The binder, a minibinder with two helices, covers a patch of the L-amino acid N-acetyltransferase AaaT where strands lie between helices. The patch offers hydrophobic side chains and exposed backbone, with charged residues in the neighbouring helices and loops. All structures and binding effects described here are computed, not measured.

Target sequence: MKEETLPGEAALDDRITLRALESSDMDAFADIMSLPGVRRGTLSVGYRRPGELKAWYERRLKSGVSVCATIGGRVVGHAGLEVQRHSRAHCAYLGLAVHDAYHGRGVGSALLQGLIDSADASLGLRRIELTVFCDNAPAIALYRKFGFVEEGRSRGFALRDGILADVLHMARLVDAPRLQTI

Starting binder sequence: SKKTKEEIAREYQSLLAQLVDLEDQLDEAEASGASKAKIKEIKRQIRALLPKLEEAIADAFAEIQANEDKKEYQ

A model of the two together, with the target as the first chain:
Amino acid sequence: MKEETLPGEAALDDRITLRALESSDMDAFADIMSLPGVRRGTLSVGYRRPGELKAWYERRLKSGVSVCATIGGRVVGHAGLEVQRHSRAHCAYLGLAVHDAYHGRGVGSALLQGLIDSADASLGLRRIELTVFCDNAPAIALYRKFGFVEEGRSRGFALRDGILADVLHMARLVDAPRLQTI
Amino acid sequence: SKKTKEEIAREYQSLLAQLVDLEDQLDEAEASGASKAKIKEIKRQIRALLPKLEEAIADAFAEIQANEDKKEYQ
């Protein structure tokens, strides 16, 4: 049952705070990843069984970083980097999800800014890459804002509701020349 | 005193190198049929690294939180 929130309380509690994702956040993380908009807009799968979330979290600690965004103490978004290995150790794959009800409030921007700042300072990364559905215009616009550039398109990359869906491959290089606009 | 960005990066990279080394040791121990006690000890050392990795990651994000509070300085 959804309780009405007093307007003043909601407005007073809208500051976005970033922190590392912790093992105690796994229920909130799973809730976000199960939301209809998140599931339809990402290539992720839901976590249902006991232990799956703990194993995922431990694997993430071994291969990269995860951050969450909170508003009023509620986890409203997640972004993570999975650092690659060997000849690609300067690269990480980016995943990002924002709670369906919190779009358009700067949560994605805050997550990306914080994650990119951490990647540059603490991980020594020179390339961050991602895939995004071609019809996800808000996500594509967000990534472009942060200097991600399209590198290719994979046709029929996934099935959504029985229909082939294309994805864009995008990347951001730390030392790459600026993208020039004409 | 607070850690510098370079100290944070060195600590994180050192912990990752330790993890890779221990995972290699575990793979070798399992492949060679080493004792259960040896395998258990290597696994214990890997698990002991997880809280240290958590702390190193949290240190990296302590700077992000401080920058959010000081945005007018950038």

Each mutant is made from the template, the best design so far, and compared with it.

E23, on the binder's first helix, forms a salt bridge with target K62. Does E23Q reduce the binder's predicted affinity for the target?

Result: Yes, predicted affinity decreases, and the template stays. The mutant cannot be placed reliably on the target, so its contacts are unknown. Losing the charge that pairs with K62 is a plausible cause.

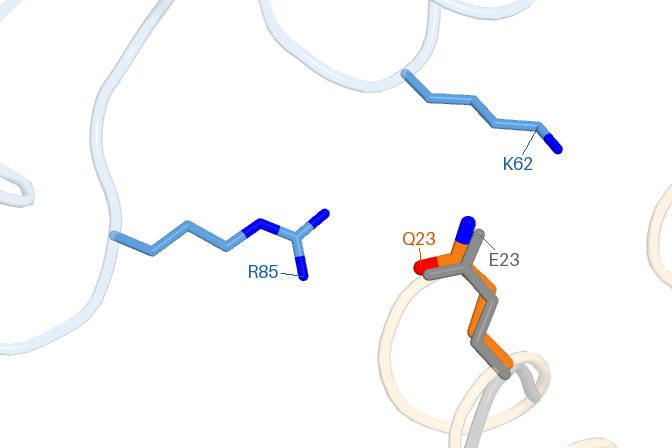
E23Q laid onto the template's pose, with the old side chain gray, the new one orange and target K62 and R85 blue. Here and below, any dashes link polar atoms that lie close in one sampled model; the discussion ignores those that don't recur across predictions.

E68, on the binder's second helix, only grazes target I16 and L18. In which direction does E68R shift predicted affinity?

Result: Upward; affinity is predicted to rise sharply, and this mutant becomes the template. R68 hydrogen-bonds to the backbone of target I16 and rests against L18. The binder shifts, gaining contacts with target S122 and R19, while its K5 and I64 lose their earlier ones. Arginine probably helps because it is long and can donate a hydrogen bond to a backbone carbonyl, which glutamate cannot.

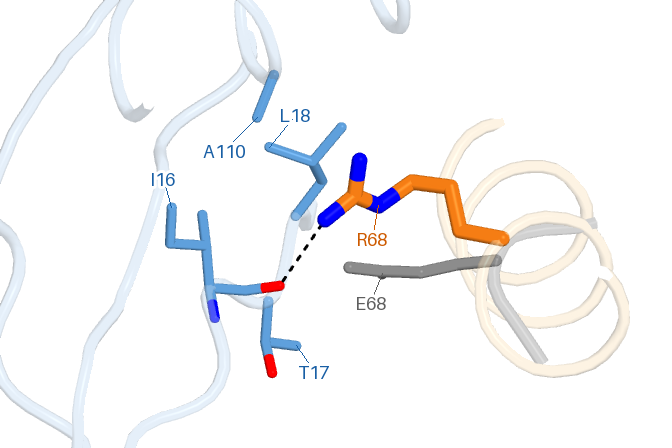
E68R beside target I16, T17, L18 and A110.

Q13, on the binder's first helix, now hydrogen-bonds to the backbone of target S122. Would Q13F be expected to disrupt binding?

Result: Yes, modelled binding suffers, and Q13 stays. F13 lies against target L123, but the hydrogen bond is gone and binder Y12 loses touch with S122. A new salt bridge from binder D24 to target R85 apparently does not make up for this, suggesting that position 13 suits a polar group.

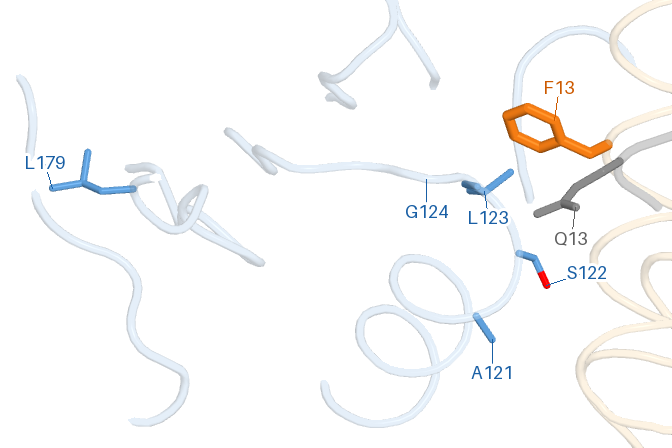
Q13F beside target A121, S122 and L123.

E72, near the end of the binder's second helix, forms a salt bridge with target R15. True or false: E72Y weakens predicted binding.

Result: True, predicted binding becomes much weaker, and the mutant is set aside. Y72 leaves R15 for target Q113, binder R68 loses its backbone hydrogen bond, and binder Y12 parts from target V65 and S122. The bulky ring may unsettle the wider interface, so the lost salt bridge need not be the cause.

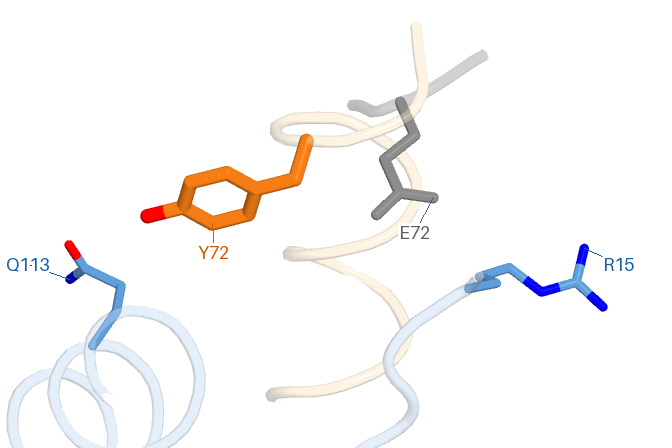
E72Y with target R15 and Q113.

N67, on the binder's second helix, has no lasting contact with the target. Does N67D reduce predicted affinity?

Result: No, predicted affinity seems steady, and the template is unchanged. D67 also finds no partner, so the added charge probably lies too far from the target to matter.

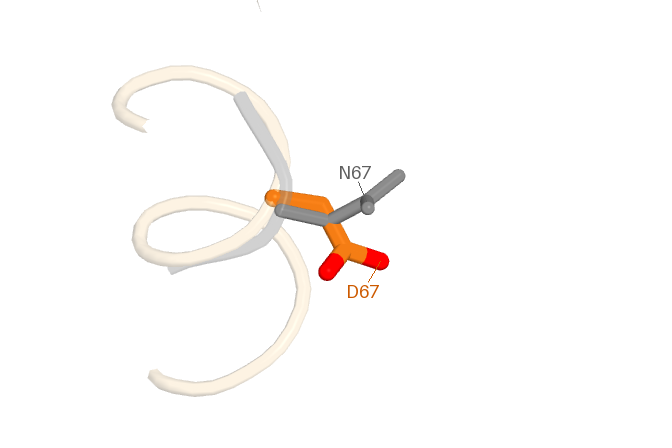
N67D, with no target residue near enough to draw.

I57, on the binder's second helix, sits against V65 in a target strand. Which way does I57T move predicted affinity?

Result: Downward; computed affinity drops steeply, and I57 is retained. T57 only brushes target A20, L61 and V65. Binder Y12 and F61 also lose their hold on V65, although new contacts form with target L18, S23 and L61. The smaller, polar threonine probably leaves a hydrophobic cluster poorly filled.

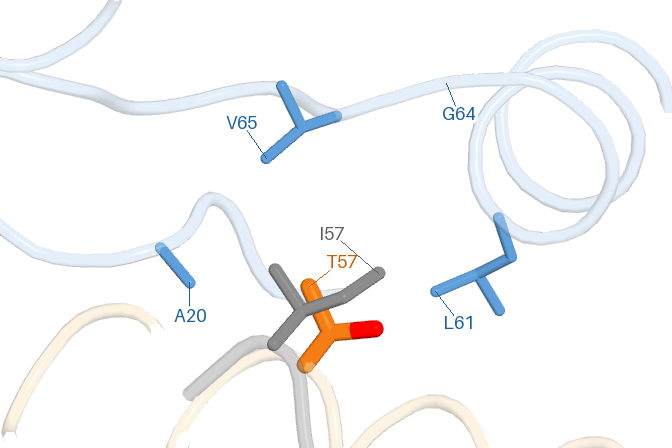
I57T among target A20, L61, G64 and V65.

On the binder's first helix, L16 scarcely reaches target L123, and L19 leans on target K62. Would L16R+L19M be expected to disrupt binding?

Result: No, the pair enhances predicted binding, and both replacements join E68R in the template. R16 hydrogen-bonds to the backbone of target K62 and contacts S63, while M19 stays against K62. Binder E23 now lies against K62 and binder D24 pairs with target R85, though binder Q13 loses its hydrogen bond. The arginine's backbone bond is a plausible source of the gain, but neither replacement is tested alone.

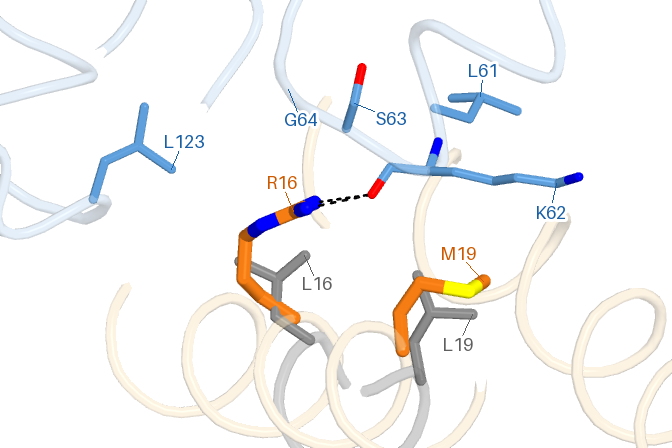
L16R+L19M with target K62, S63 and L123.

Binder Y12, on the first helix, nestles against target V65, S122 and L123, while binder E72 pairs with target R15. True or false: Y12F+E72I weakens predicted binding.

Result: False; predicted binding barely shifts, and neither replacement is kept. F12 holds the same partners, suggesting that the ring matters more than the hydroxyl, and binder R16 gains contact with target L123. I72 has no stable partner. Unless the two replacements offset each other, the R15 salt bridge is dispensable, and the harm from E72Y more likely comes from tyrosine itself.

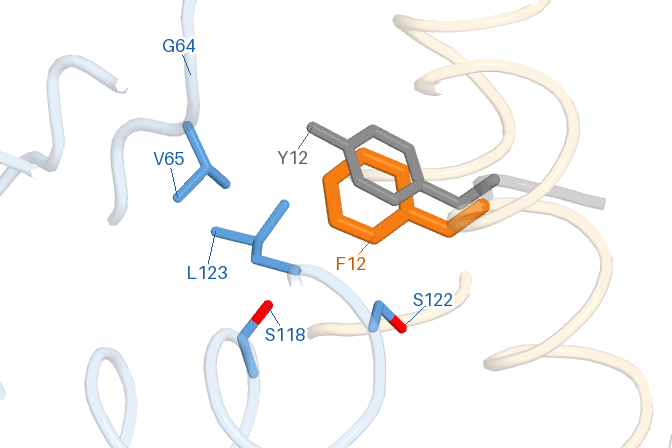
Y12F against target V65, S122 and L123.

In the current template, binder E23 lies against target K62 without its original salt bridge. Does E23Q reduce predicted affinity in this setting?

Result: No, computed affinity holds about level, and the template keeps E23. Q23 just skims target K62 and R85. The same replacement hurts the starting design, so its cost depends on context. Possibly the bonds from binder R16 and R68 now secure the pose without this charge.

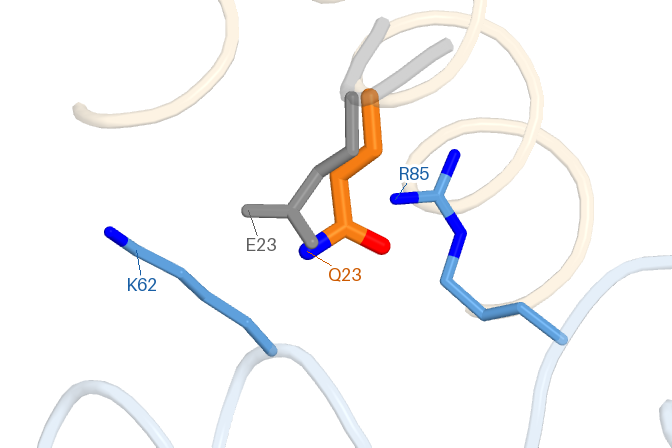
E23Q near target K62 and R85.

Binder I57 rests on target V65, and binder R68 bonds to the backbone of target I16 while touching L18. In which direction does I57S+R68M shift predicted affinity?

Result: Downward; affinity is predicted to fall a long way, and the template stands. S57 makes only glancing contact with target A20. M68 touches target L18 and Q113 but lacks the backbone bond, while binder Q13 regains its bond to target S122. Both replacements may contribute, and the loss at position 57 echoes I57T.

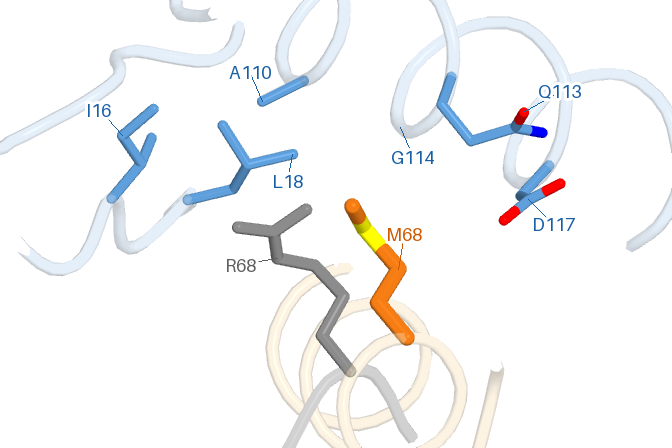
R68M with target I16, L18 and Q113.

R47, on the binder's second helix, makes no consistent contact with the target. Would R47Q be expected to disrupt binding?

Result: No, modelled binding looks undisturbed, and the replacement is not carried forward. Q47 does not engage the target either, so this position probably lies outside the interface.

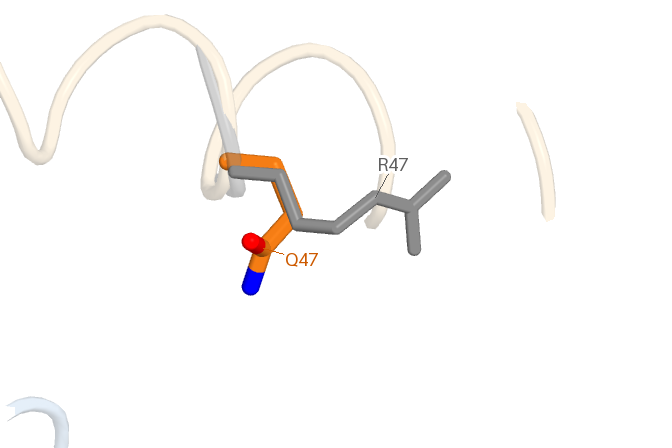
R47Q, with no target residue within drawing range.

Binder Q13 currently touches target S122 without a hydrogen bond. True or false: Q13N weakens predicted binding.

Result: False; predicted binding hardly moves, and Q13 remains. N13 touches S122 and bonds to its backbone, while binder A9 takes over from Y12 in contacting that serine. The shorter amide seems to rearrange local contacts for no net gain.

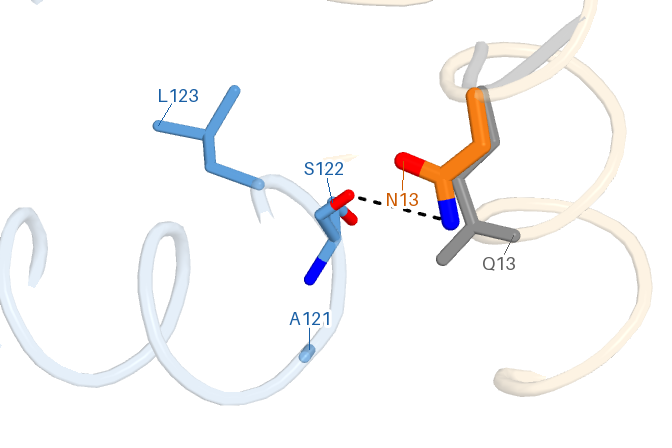
Q13N next to target A121, S122 and L123.

On the binder's second helix, E54 hydrogen-bonds to target Y57 and lies against Y57 and L61. Binder F61 is surrounded by target R19, A20, V65, V67 and S118. Does E54S+F61K reduce predicted affinity?

Result: Yes, predicted affinity decreases greatly, and the pair is dropped. S54 has no steady partner, and K61 keeps only target A20. The binder shifts, gaining contacts at target A121, S122 and L123 but losing others, including the salt bridge from its D27 to target R85. Serine is probably too short, and lysine poorly suited to a largely hydrophobic site, though their effects cannot be separated.

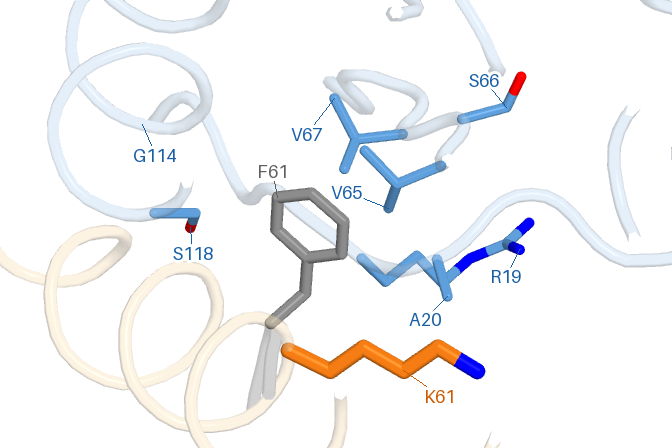
F61K among target R19, A20, V65, V67 and S118.

Binder D27, on the first helix, forms a salt bridge with target R85. Binder Q65, on the second, touches target T17 and hydrogen-bonds to the backbone of L18. Which way does D27E+Q65N move predicted affinity?

Result: Downward; computed affinity drops sharply, and the template is unchanged. E27 loses R85, which pairs with binder E23 instead. N65 keeps the backbone bond but loses T17, and binder F61 and R68 come away from target V65 and L18, respectively. Each replacement preserves the functional group, so side-chain length appears to matter at one or both positions.

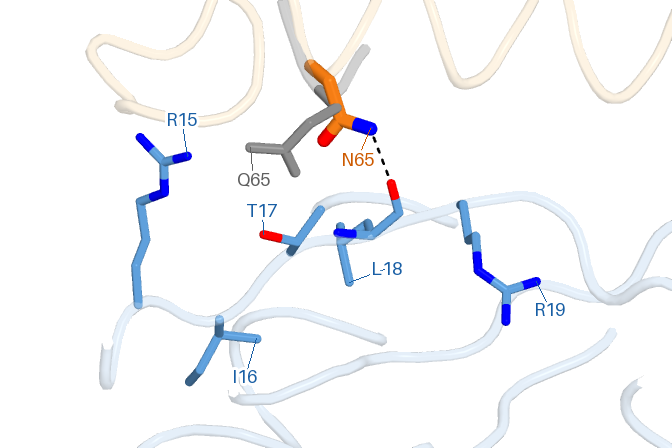
Q65N alongside target T17, L18 and R19.

Binder Q13 still rests against S122, in a target helix. Would Q13T be expected to disrupt binding?

Result: No, predicted binding looks much the same, and the template keeps glutamine. T13 hydrogen-bonds to the S122 backbone, and binder R16 picks up a contact with target V83. Together with Q13N and Q13F, this suggests that several polar side chains serve here, whereas a large nonpolar ring fits less well.

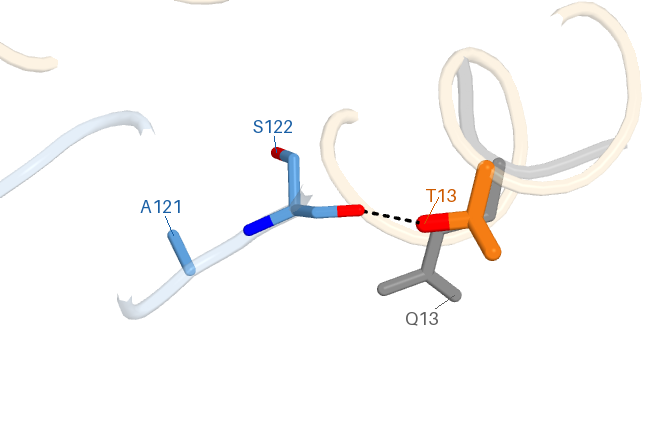
Q13T beside target A121 and S122.

Binder E23 lies against target K62, and binder R68 holds the backbone of target I16 and touches L18. True or false: E23D+R68M weakens predicted binding.

Result: True, predicted binding becomes weaker, and neither replacement is adopted. D23 forms a salt bridge with K62, while M68 again touches target L18 and Q113 without bonding to the backbone. That missing bond is the likelier cause, since this template tolerates E23Q, but R68M is never tested alone.

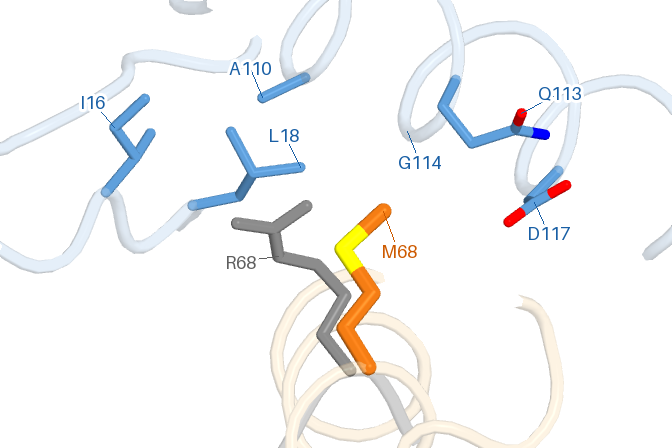
R68M near target I16, L18 and Q113.

Binder Q65 lies along a target strand, touching T17 and bonding to the backbone of L18. Does Q65Y reduce predicted affinity?

Result: Yes, predicted affinity falls steeply, and Q65 stays. Y65 spreads over target L18, R19, V67 and G114 but makes no backbone bond. Binder R68 also leaves target I16 and L18 for a salt bridge with target D117. The added packing apparently cannot replace the hydrogen bonds along this stretch of backbone.

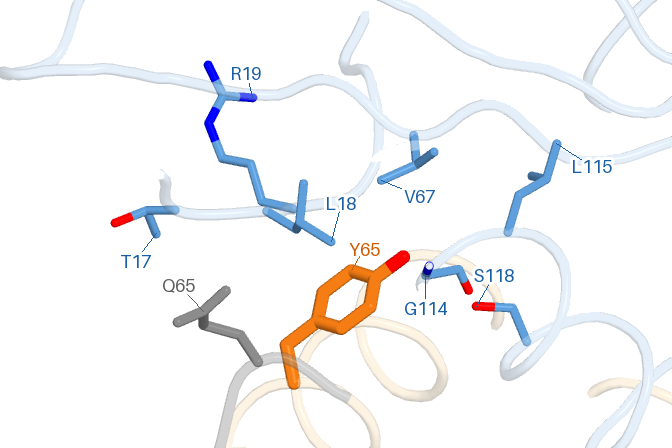
Q65Y against target L18, R19, V67 and G114.

The best design overall carries L16R+L19M+E68R. It is predicted to bind far better than the starting design, and its interface is modelled with confidence.

Final binder sequence: SKKTKEEIAREYQSLRAQMVDLEDQLDEAEASGASKAKIKEIKRQIRALLPKLEEAIADAFAEIQANRDKKEYQ

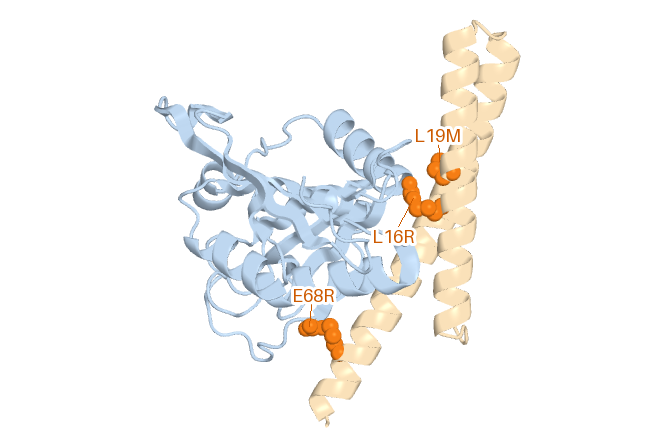
The final complex, with the target pale blue, the binder pale orange and the side chains of L16R+L19M+E68R as orange spheres.

The predictions favor a hydrophobic centre over target V65, built from an aromatic ring at binder position 12, isoleucine at 57 and phenylalanine at 61. Beside it, binder L50 and E54 cover the target helix bearing Y57 and L61. Around this centre, they favor long polar side chains that reach the target's backbone: binder R68 to I16, Q65 to L18, and R16, accompanied by M19, to K62. Binder D24 and D27 supply negative charge opposite target R85, and binder position 13 accepts glutamine, asparagine or threonine. Binder positions 47 and 67 tolerate the replacements tried, as does 23 with glutamine in the final design.

The predictions disfavor small polar residues at binder position 57 and the aromatic replacements tried at 13, 65 and 72. On the evidence of paired replacements only, they also caution against methionine at 68, serine at 54 with lysine at 61, and glutamate at 27 with asparagine at 65.